Substitutions in a minibinder against an HSP90-like ATPase domain

The binder covers a sheet of strands and its bordering loops on a histidine kinase/HSP90-like ATPase domain-containing protein from Nonomuraea. This surface mixes small side chains, including several threonines, with aromatic and charged ones.

Target sequence: MTAVSDLARESSHVTGRTLRESVEAFVAGWGKHTAIPVEVWALPKRAVPDEAAGLAFAVLVDALSAVEQATYVSMALTAGETLRLTVCDDGSGLASREVLDHGDLRARAATLGGRYDIASSTGDGTTITLELPL

Starting binder, 71 residues in three helices: SIRRGRNRVLFRLFKSLYRWALDRYGPGFPVVREAAEQIRVLEGMNVADASDRTVRRQQELFRRLPEALDQ

Computed backbone of the complex, before any changes:
Amino acid sequence: MTAVSDLARESSHVTGRTLRESVEAFVAGWGKHTAIPVEVWALPKRAVPDEAAGLAFAVLVDALSAVEQATYVSMALTAGETLRLTVCDDGSGLASREVLDHGDLRARAATLGGRYDIASSTGDGTTITLELPL
Amino acid sequence: SIRRGRNRVLFRLFKSLYRWALDRYGPGFPVVREAAEQIRVLEGMNVADASDRTVRRQQELFRRLPEALDQ
Repeated sequence: MTAVSDLARESSHVTGRTLRESVEAFVAGWGKHTAIPVEVWALPKRAVPDEAAGLAFAVLVDALSAVEQATYVSMALTAGETLRLTVCDDGSGLASREVLDHGDLRARAATLGGRYDIASSTGDGTTITLELPL
Repeated sequence: SIRRGRNRVLFRLFKSLYRWALDRYGPGFPVVREAAEQIRVLEGMNVADASDRTVRRQQELFRRLPEALDQ
């Protein structure tokens, strides 16, 4: 069990915590643990339905857990008619095979009528996107 | 340096937000048109070395693009 996995469980605890609060807690703890700056450009201003919020948080945790040798991470999470999450890093990137191994998140997004994408190449970092109709 | 990495990461995030706003509102929508022009400027240079003035213009659009997507 990794420190990031423990942090994810602690941040996702449901004692009144919104998606915004879960993301804030996780990003702060992750940044402290890794010493990599995370710049957050947007967080949702209103409640997000539980299933969409759960998937969005899982995608964020997965995206940050996969970061290696990055100097910077930037993200935005918006929730209008559609929930939209983008997480970008400048790290070493993922091998093509590892990109394909995200099938569970992709399937969960499709079940909710949404879309999950990961764009990564060696040396150019990773961009993860999630789009969920609300 | 961290500034150079930050500039590259911010540009990728900016393009992601732009694409969603373009798909939602079309190319004639004011913030979409402005973002498209800023992308052309940034793609014409090494974005890692972009001046503070150029980055500040992008940051203003960073405020308006998410607001449009929060609709």

All structures and effects on binding described here are computed predictions, with no laboratory measurement behind them. Each step alters the baseline, the best design so far. Substitutions are always in the binder, while residues written like Trp41 belong to the target unless marked as the binder's.

What follows from changing leucine 13 to serine, tryptophan 20 to lysine and arginine 24 to isoleucine? In the first helix, the leucine lies against Trp41 and Cys88, the tryptophan covers Arg84 and Thr129, and the arginine pairs with Glu81. The step is predicted to destabilize the complex greatly. Serine hydrogen-bonds to Ser74, lysine pairs with Glu131 and isoleucine grazes Arg84, probably poor compensation for two large hydrophobic side chains.

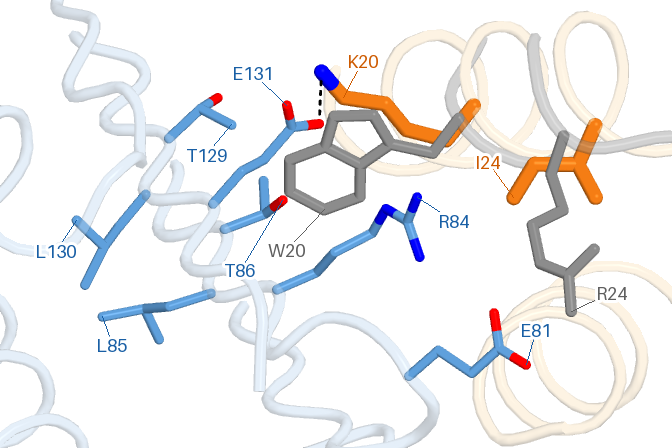
Tryptophan 20 to lysine and arginine 24 to isoleucine, with old side chains gray, new ones orange and target residues, including Glu81 and Glu131, blue. Throughout, dashed lines are the polar contacts of just the one model drawn; some don't hold up in repeat predictions, and the text doesn't count them.

How do glycine 5 to isoleucine, leucine 17 to tyrosine and leucine 69 to isoleucine fare? The glycine skims Asp90, leucine 17 touches Ala76, and leucine 69 meets Thr78 and Arg84. Predicted stability hardly changes, so the baseline stays. Isoleucine 5 rests on Asp90, and tyrosine reaches Thr78 and Arg84, perhaps offsetting the contacts that position 69 loses.

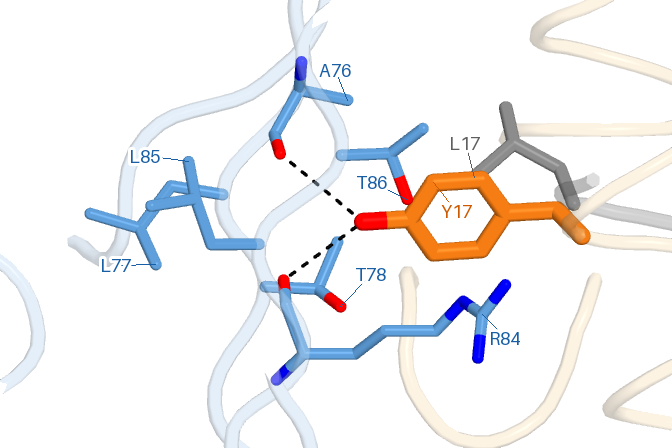
Leucine 17 to tyrosine, beside Ala76, Thr78 and Arg84.

What about proline 66 to methionine and aspartate 70 to isoleucine, in the third helix? Proline sits against Ala42, while aspartate touches Thr78 and hydrogen-bonds to the Ala79 backbone. This pair is predicted to destabilize the complex. Methionine makes only glancing contact, and isoleucine keeps Thr78 but cannot form the hydrogen bond. Either loss could be responsible.

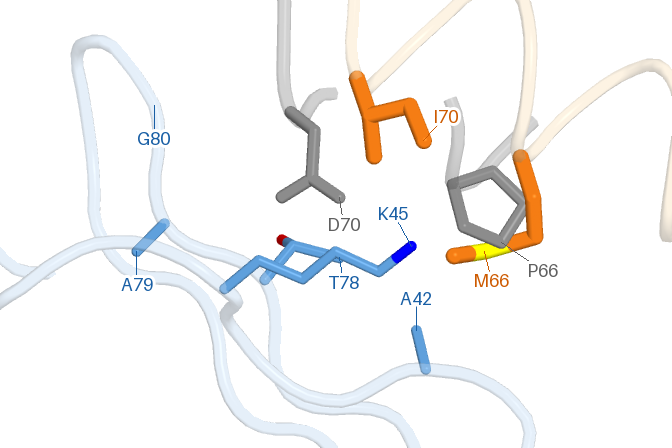
Proline 66 to methionine and aspartate 70 to isoleucine, near Ala42, Thr78 and Ala79.

What comes of arginine 6 to methionine, arginine 12 to glycine and leucine 69 to valine? Arginine 6 pairs with Glu39, arginine 12 hydrogen-bonds to Asp89, Thr126 and Thr127, and the leucine meets Thr78 and Arg84. A large destabilization is predicted. Methionine touches Tyr72, glycine and valine make no lasting contact, and the binder shifts, possibly because several supports vanish together.

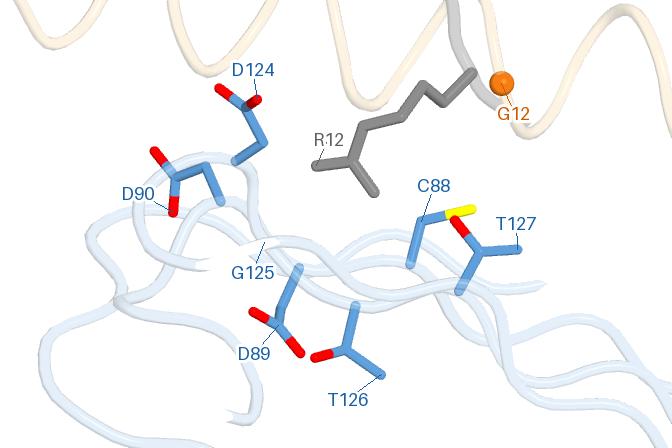
Arginine 12 to glycine, near Asp89, Thr126 and Thr127.

How does the complex respond to arginine 12 to tyrosine and glutamine 71 to histidine? The arginine holds those same hydrogen bonds, and the glutamine brushes Glu81. The substitutions are predicted to destabilize it. Tyrosine lies against Cys88 and bonds to the Asp124 backbone, while histidine forms a backbone bond with Glu81. These contacts leave the cause unclear.

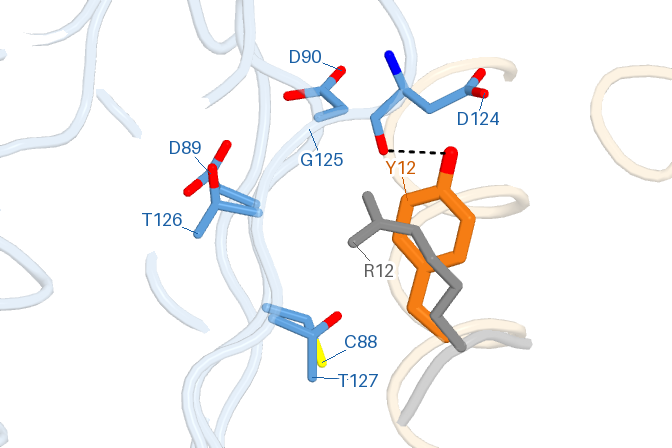
Arginine 12 to tyrosine, beside Cys88 and Asp124.

What happens with arginine 12 to asparagine and serine 16 to valine? The arginine bonds to Asp89, Thr126 and Thr127, and the serine to Thr86. The step is predicted to stabilize the complex and becomes the baseline. Asparagine scarcely reaches the target, whereas valine nestles against Thr86 and Thr129. Their methyl groups plausibly suit a nonpolar neighbor, although neither substitution is tested alone.

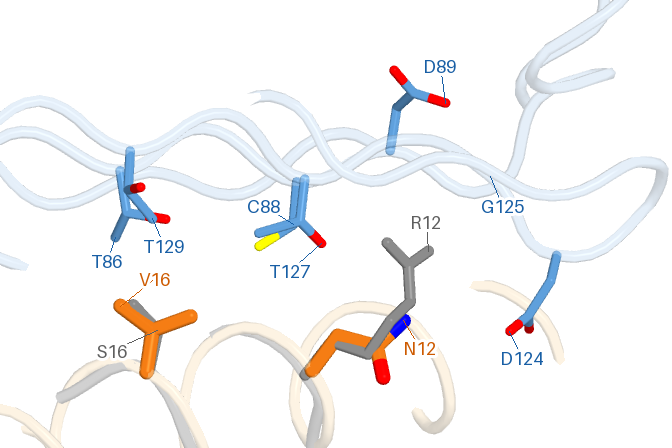
Arginine 12 to asparagine and serine 16 to valine, with Thr86, Thr127 and Thr129.

Where do asparagine 12 to arginine and aspartate 70 to asparagine lead? Position 12 only brushes the target, while the aspartate engages Thr78 and Ala79. Predicted stability is about level, and neither is kept. Arginine recovers its hydrogen bonds and asparagine 70 adds one to the Leu43 backbone, perhaps merely repaying the cost of displacing water.

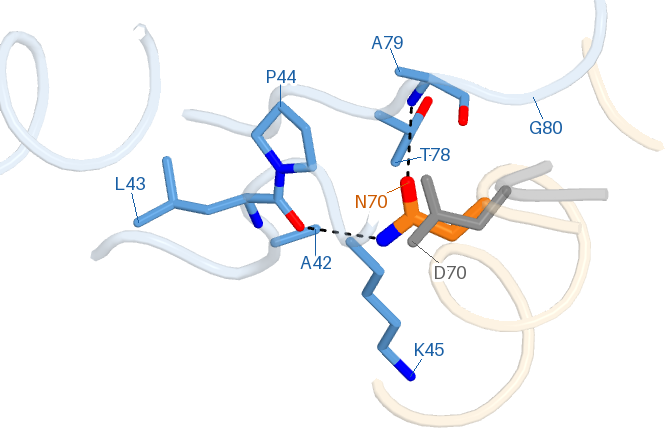
Aspartate 70 to asparagine, with Leu43, Thr78 and Ala79.

What if phenylalanine 62 to isoleucine accompanies asparagine 12 to arginine and aspartate 70 to asparagine? The phenylalanine leans on Trp41, and the others start as before. Together they are predicted to stabilize the complex, and all three enter the baseline. The preceding step's hydrogen bonds recur, and both isoleucine and the binder's Arg63 touch Trp41. Only isoleucine distinguishes the two steps, suggesting that it fits that ring better in this setting.

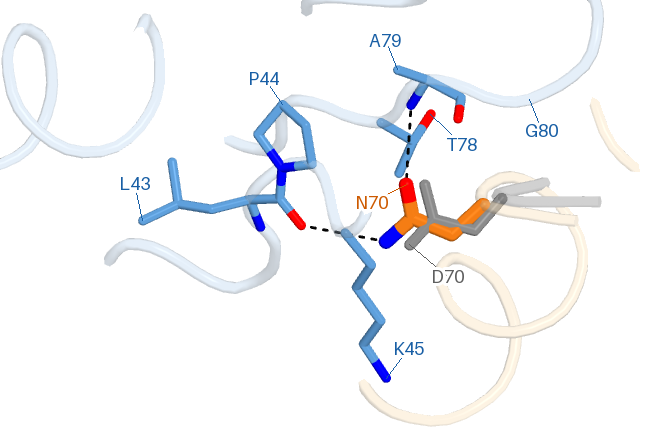
Aspartate 70 to asparagine, near Leu43, Ala79 and Gly80.

How do valine 9 to methionine, leucine 10 to tyrosine and arginine 12 to alanine compare? Valine sits by Tyr72 and Cys88, leucine spans Trp41 and Tyr72, and arginine has its hydrogen bonds. The prediction is essentially unchanged, as is the baseline. Methionine adds Val73 and tyrosine bonds to Glu39. Alanine forfeits the arginine's bonds, which seem dispensable or compensated.

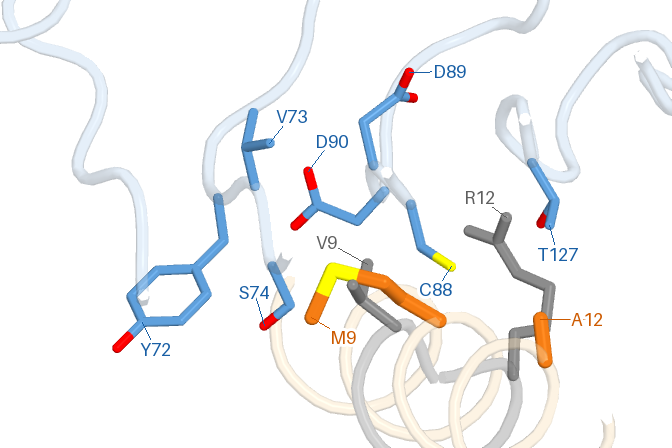
Valine 9 to methionine and arginine 12 to alanine, near Tyr72, Cys88 and Thr127.

What is the effect of arginine 33 to glutamine, serine 51 to aspartate and aspartate 52 to proline? None of the originals steadily contacts the target. The step is predicted to be neutral and is set aside. The replacements also stay clear of the interface, which probably explains it.

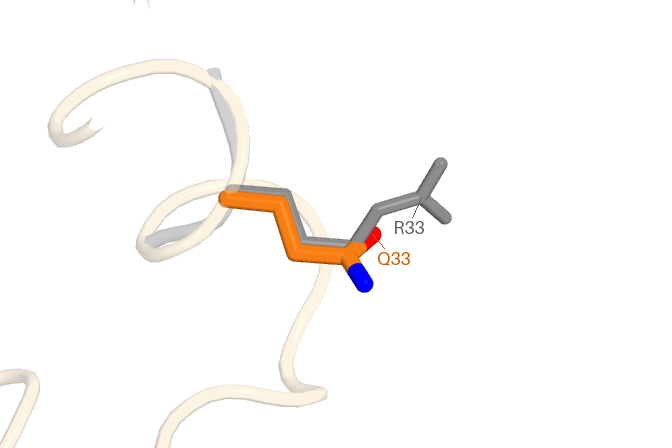
Arginine 33 to glutamine, with no target residue near enough to draw.

What results from arginine 6 to isoleucine, leucine 10 to methionine and asparagine 70 to leucine? Arginine pairs with Glu39, leucine spans Trp41 and Tyr72, and asparagine bonds to the Leu43 and Ala79 backbones. The trio is predicted to destabilize the complex. Isoleucine touches Tyr72, methionine grazes Trp41 and the new leucine meets Lys45. Lost polar bonds and looser packing may both contribute.

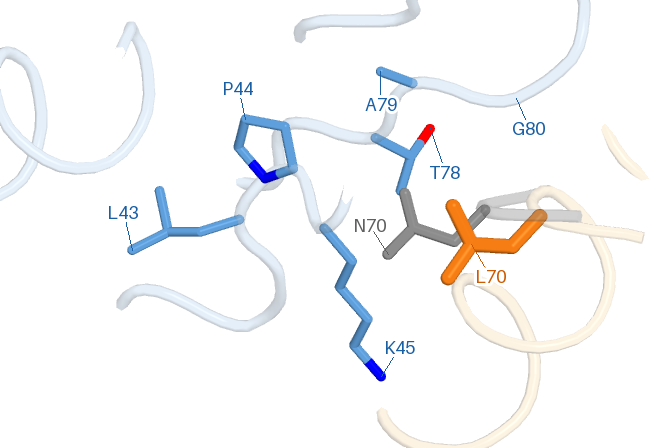
Asparagine 70 to leucine, beside Leu43, Lys45 and Ala79.

How do valine 16 to isoleucine and leucine 69 to glutamine perform? Valine covers Thr86 and Thr129, and leucine rests on Thr78 and Arg84. The prediction is a destabilized complex. Isoleucine keeps both threonines, while glutamine retains Thr78 and hydrogen-bonds to Arg84. Extra bulk at 16 or polarity at 69 might be the cause.

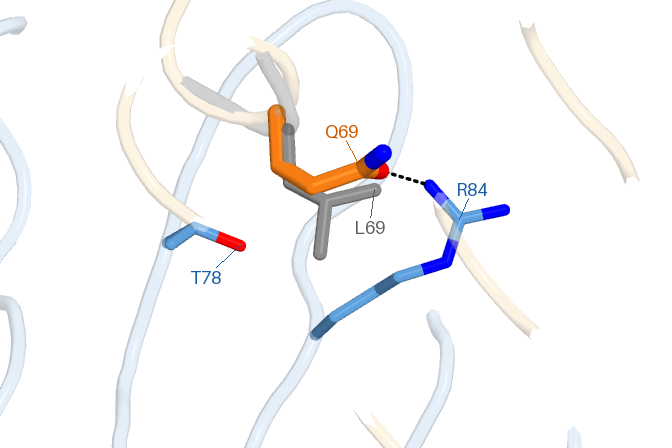
Leucine 69 to glutamine, with Thr78 and Arg84.

What about valine 41 to isoleucine and asparagine 70 to glutamine? The valine is outside the interface, and the asparagine bonds to Leu43 and Ala79. Little change in stability is predicted, so the baseline stands. Isoleucine remains uninvolved, while glutamine keeps both backbone bonds and adds Lys45, suggesting that either amide suits this site.

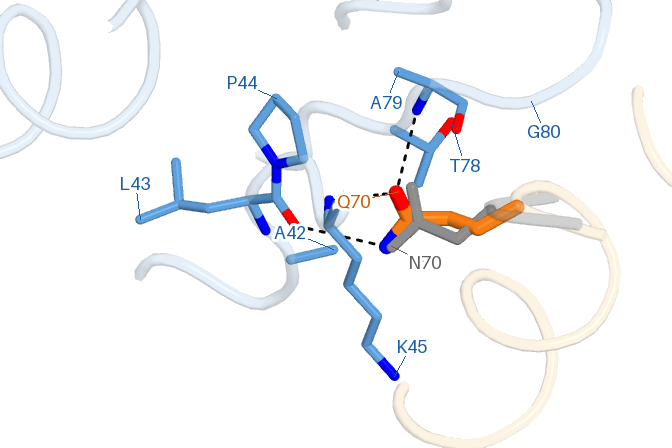
Asparagine 70 to glutamine, near Leu43, Lys45 and Ala79.

What do leucine 10 to tyrosine and arginine 63 to alanine bring? Both originals touch Trp41, and the leucine also meets Tyr72. The complex is predicted to be about as stable, and neither carries forward. Both replacements retain Trp41. Tyrosine bonds to Glu39 and Tyr72 as the binder's Arg6 loses its Glu39 salt bridge, possibly an even trade.

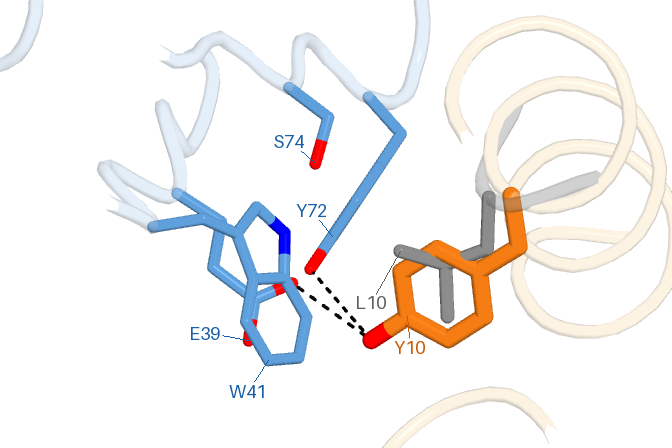
Leucine 10 to tyrosine, among Glu39, Trp41 and Tyr72.

How does the design fare with glycine 5 to asparagine and isoleucine 62 to leucine? Glycine skims Thr71 and Asp90, and isoleucine contacts Trp41. Predicted stability holds steady, leaving the baseline in place. Leucine preserves the ring contact, and asparagine bonds to Thr71 and Asp90, perhaps at a spot too exposed to matter.

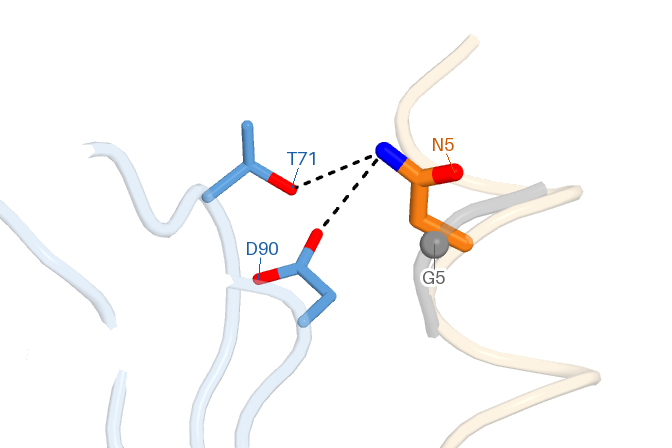
Glycine 5 to asparagine, beside Thr71 and Asp90.

What follows tryptophan 20 to glutamate, glutamine 59 to leucine and isoleucine 62 to phenylalanine? The tryptophan stretches across Arg84, Thr86, Thr129 and Glu131, and the others touch Trp41. This combination is predicted to destabilize the complex sharply. Both Trp41 contacts persist, but glutamate engages only Arg84, through a salt bridge. Losing the broad ring probably matters, and phenylalanine's return may add to the cost.

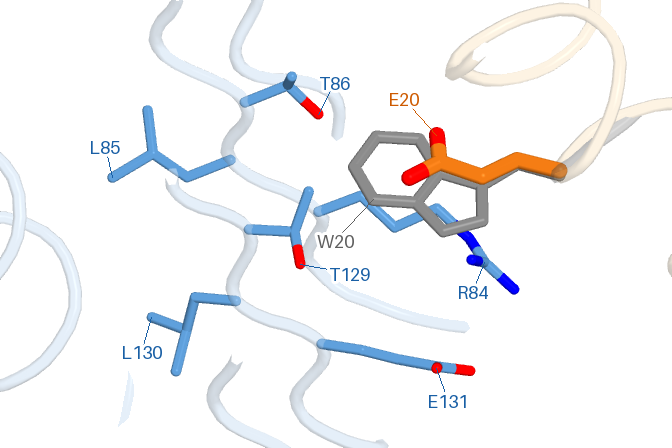
Tryptophan 20 to glutamate, with Arg84, Thr129 and Glu131.

What happens with glycine 5 to lysine, glutamine 59 to tyrosine and asparagine 70 to tryptophan? Glycine brushes Thr71 and Asp90, glutamine meets Trp41, and asparagine bonds to Leu43 and Ala79. Strong destabilization is predicted. Lysine and tyrosine lie against their predecessors' neighbors, while tryptophan keeps the Leu43 bond, loses Ala79 and presses on Ala42 and Lys45. Crowding is possible, but the contacts single out no cause.

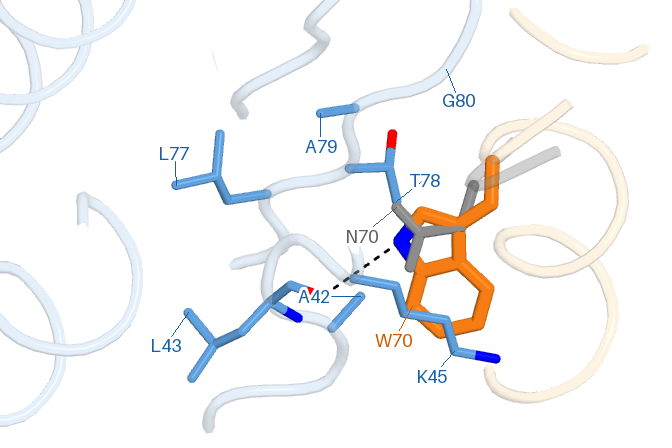
Asparagine 70 to tryptophan, among Ala42, Leu43 and Lys45.

The best design comes from the eighth step and carries serine 16 to valine, phenylalanine 62 to isoleucine and aspartate 70 to asparagine. Together these are predicted to stabilize the complex greatly relative to the start, with a confidently modelled interface.

Its sequence: SIRRGRNRVLFRLFKVLYRWALDRYGPGFPVVREAAEQIRVLEGMNVADASDRTVRRQQELIRRLPEALNQ

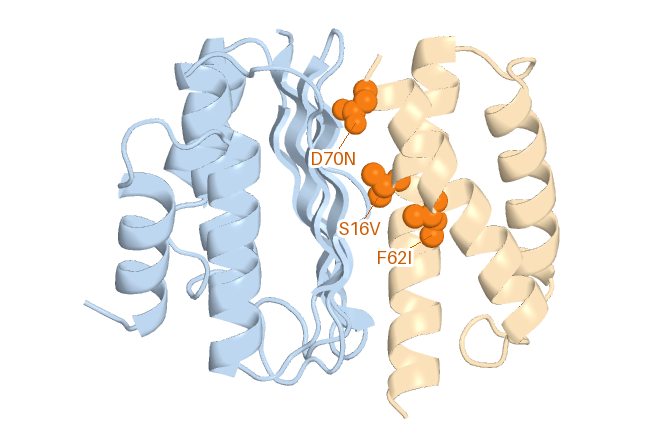
The whole complex, with the target pale blue, the binder pale orange and side chains that differ from the start as orange spheres.

The predictions favor a binder that lays a hydrophobic stripe across the sheet, formed by its own Val9, Leu10, Leu13, Val16 and Trp20, with a compact side chain at 16 and a broad ring at 20. On the third helix, they favor isoleucine or leucine at 62 against the target's Trp41, leucine at 69 against Thr78 and Arg84, and an amide at 70 to bond with the target's backbone.

The binder's Arg6 and Arg12 supply polar contacts, though some variants lose these without predicted cost. Judging from combined substitutions, the changes to avoid are polar replacements at 13 or 69, a charge at 20, and hydrophobic side chains at 70. Additional hydrogen bonds alone do not reliably improve predicted binding.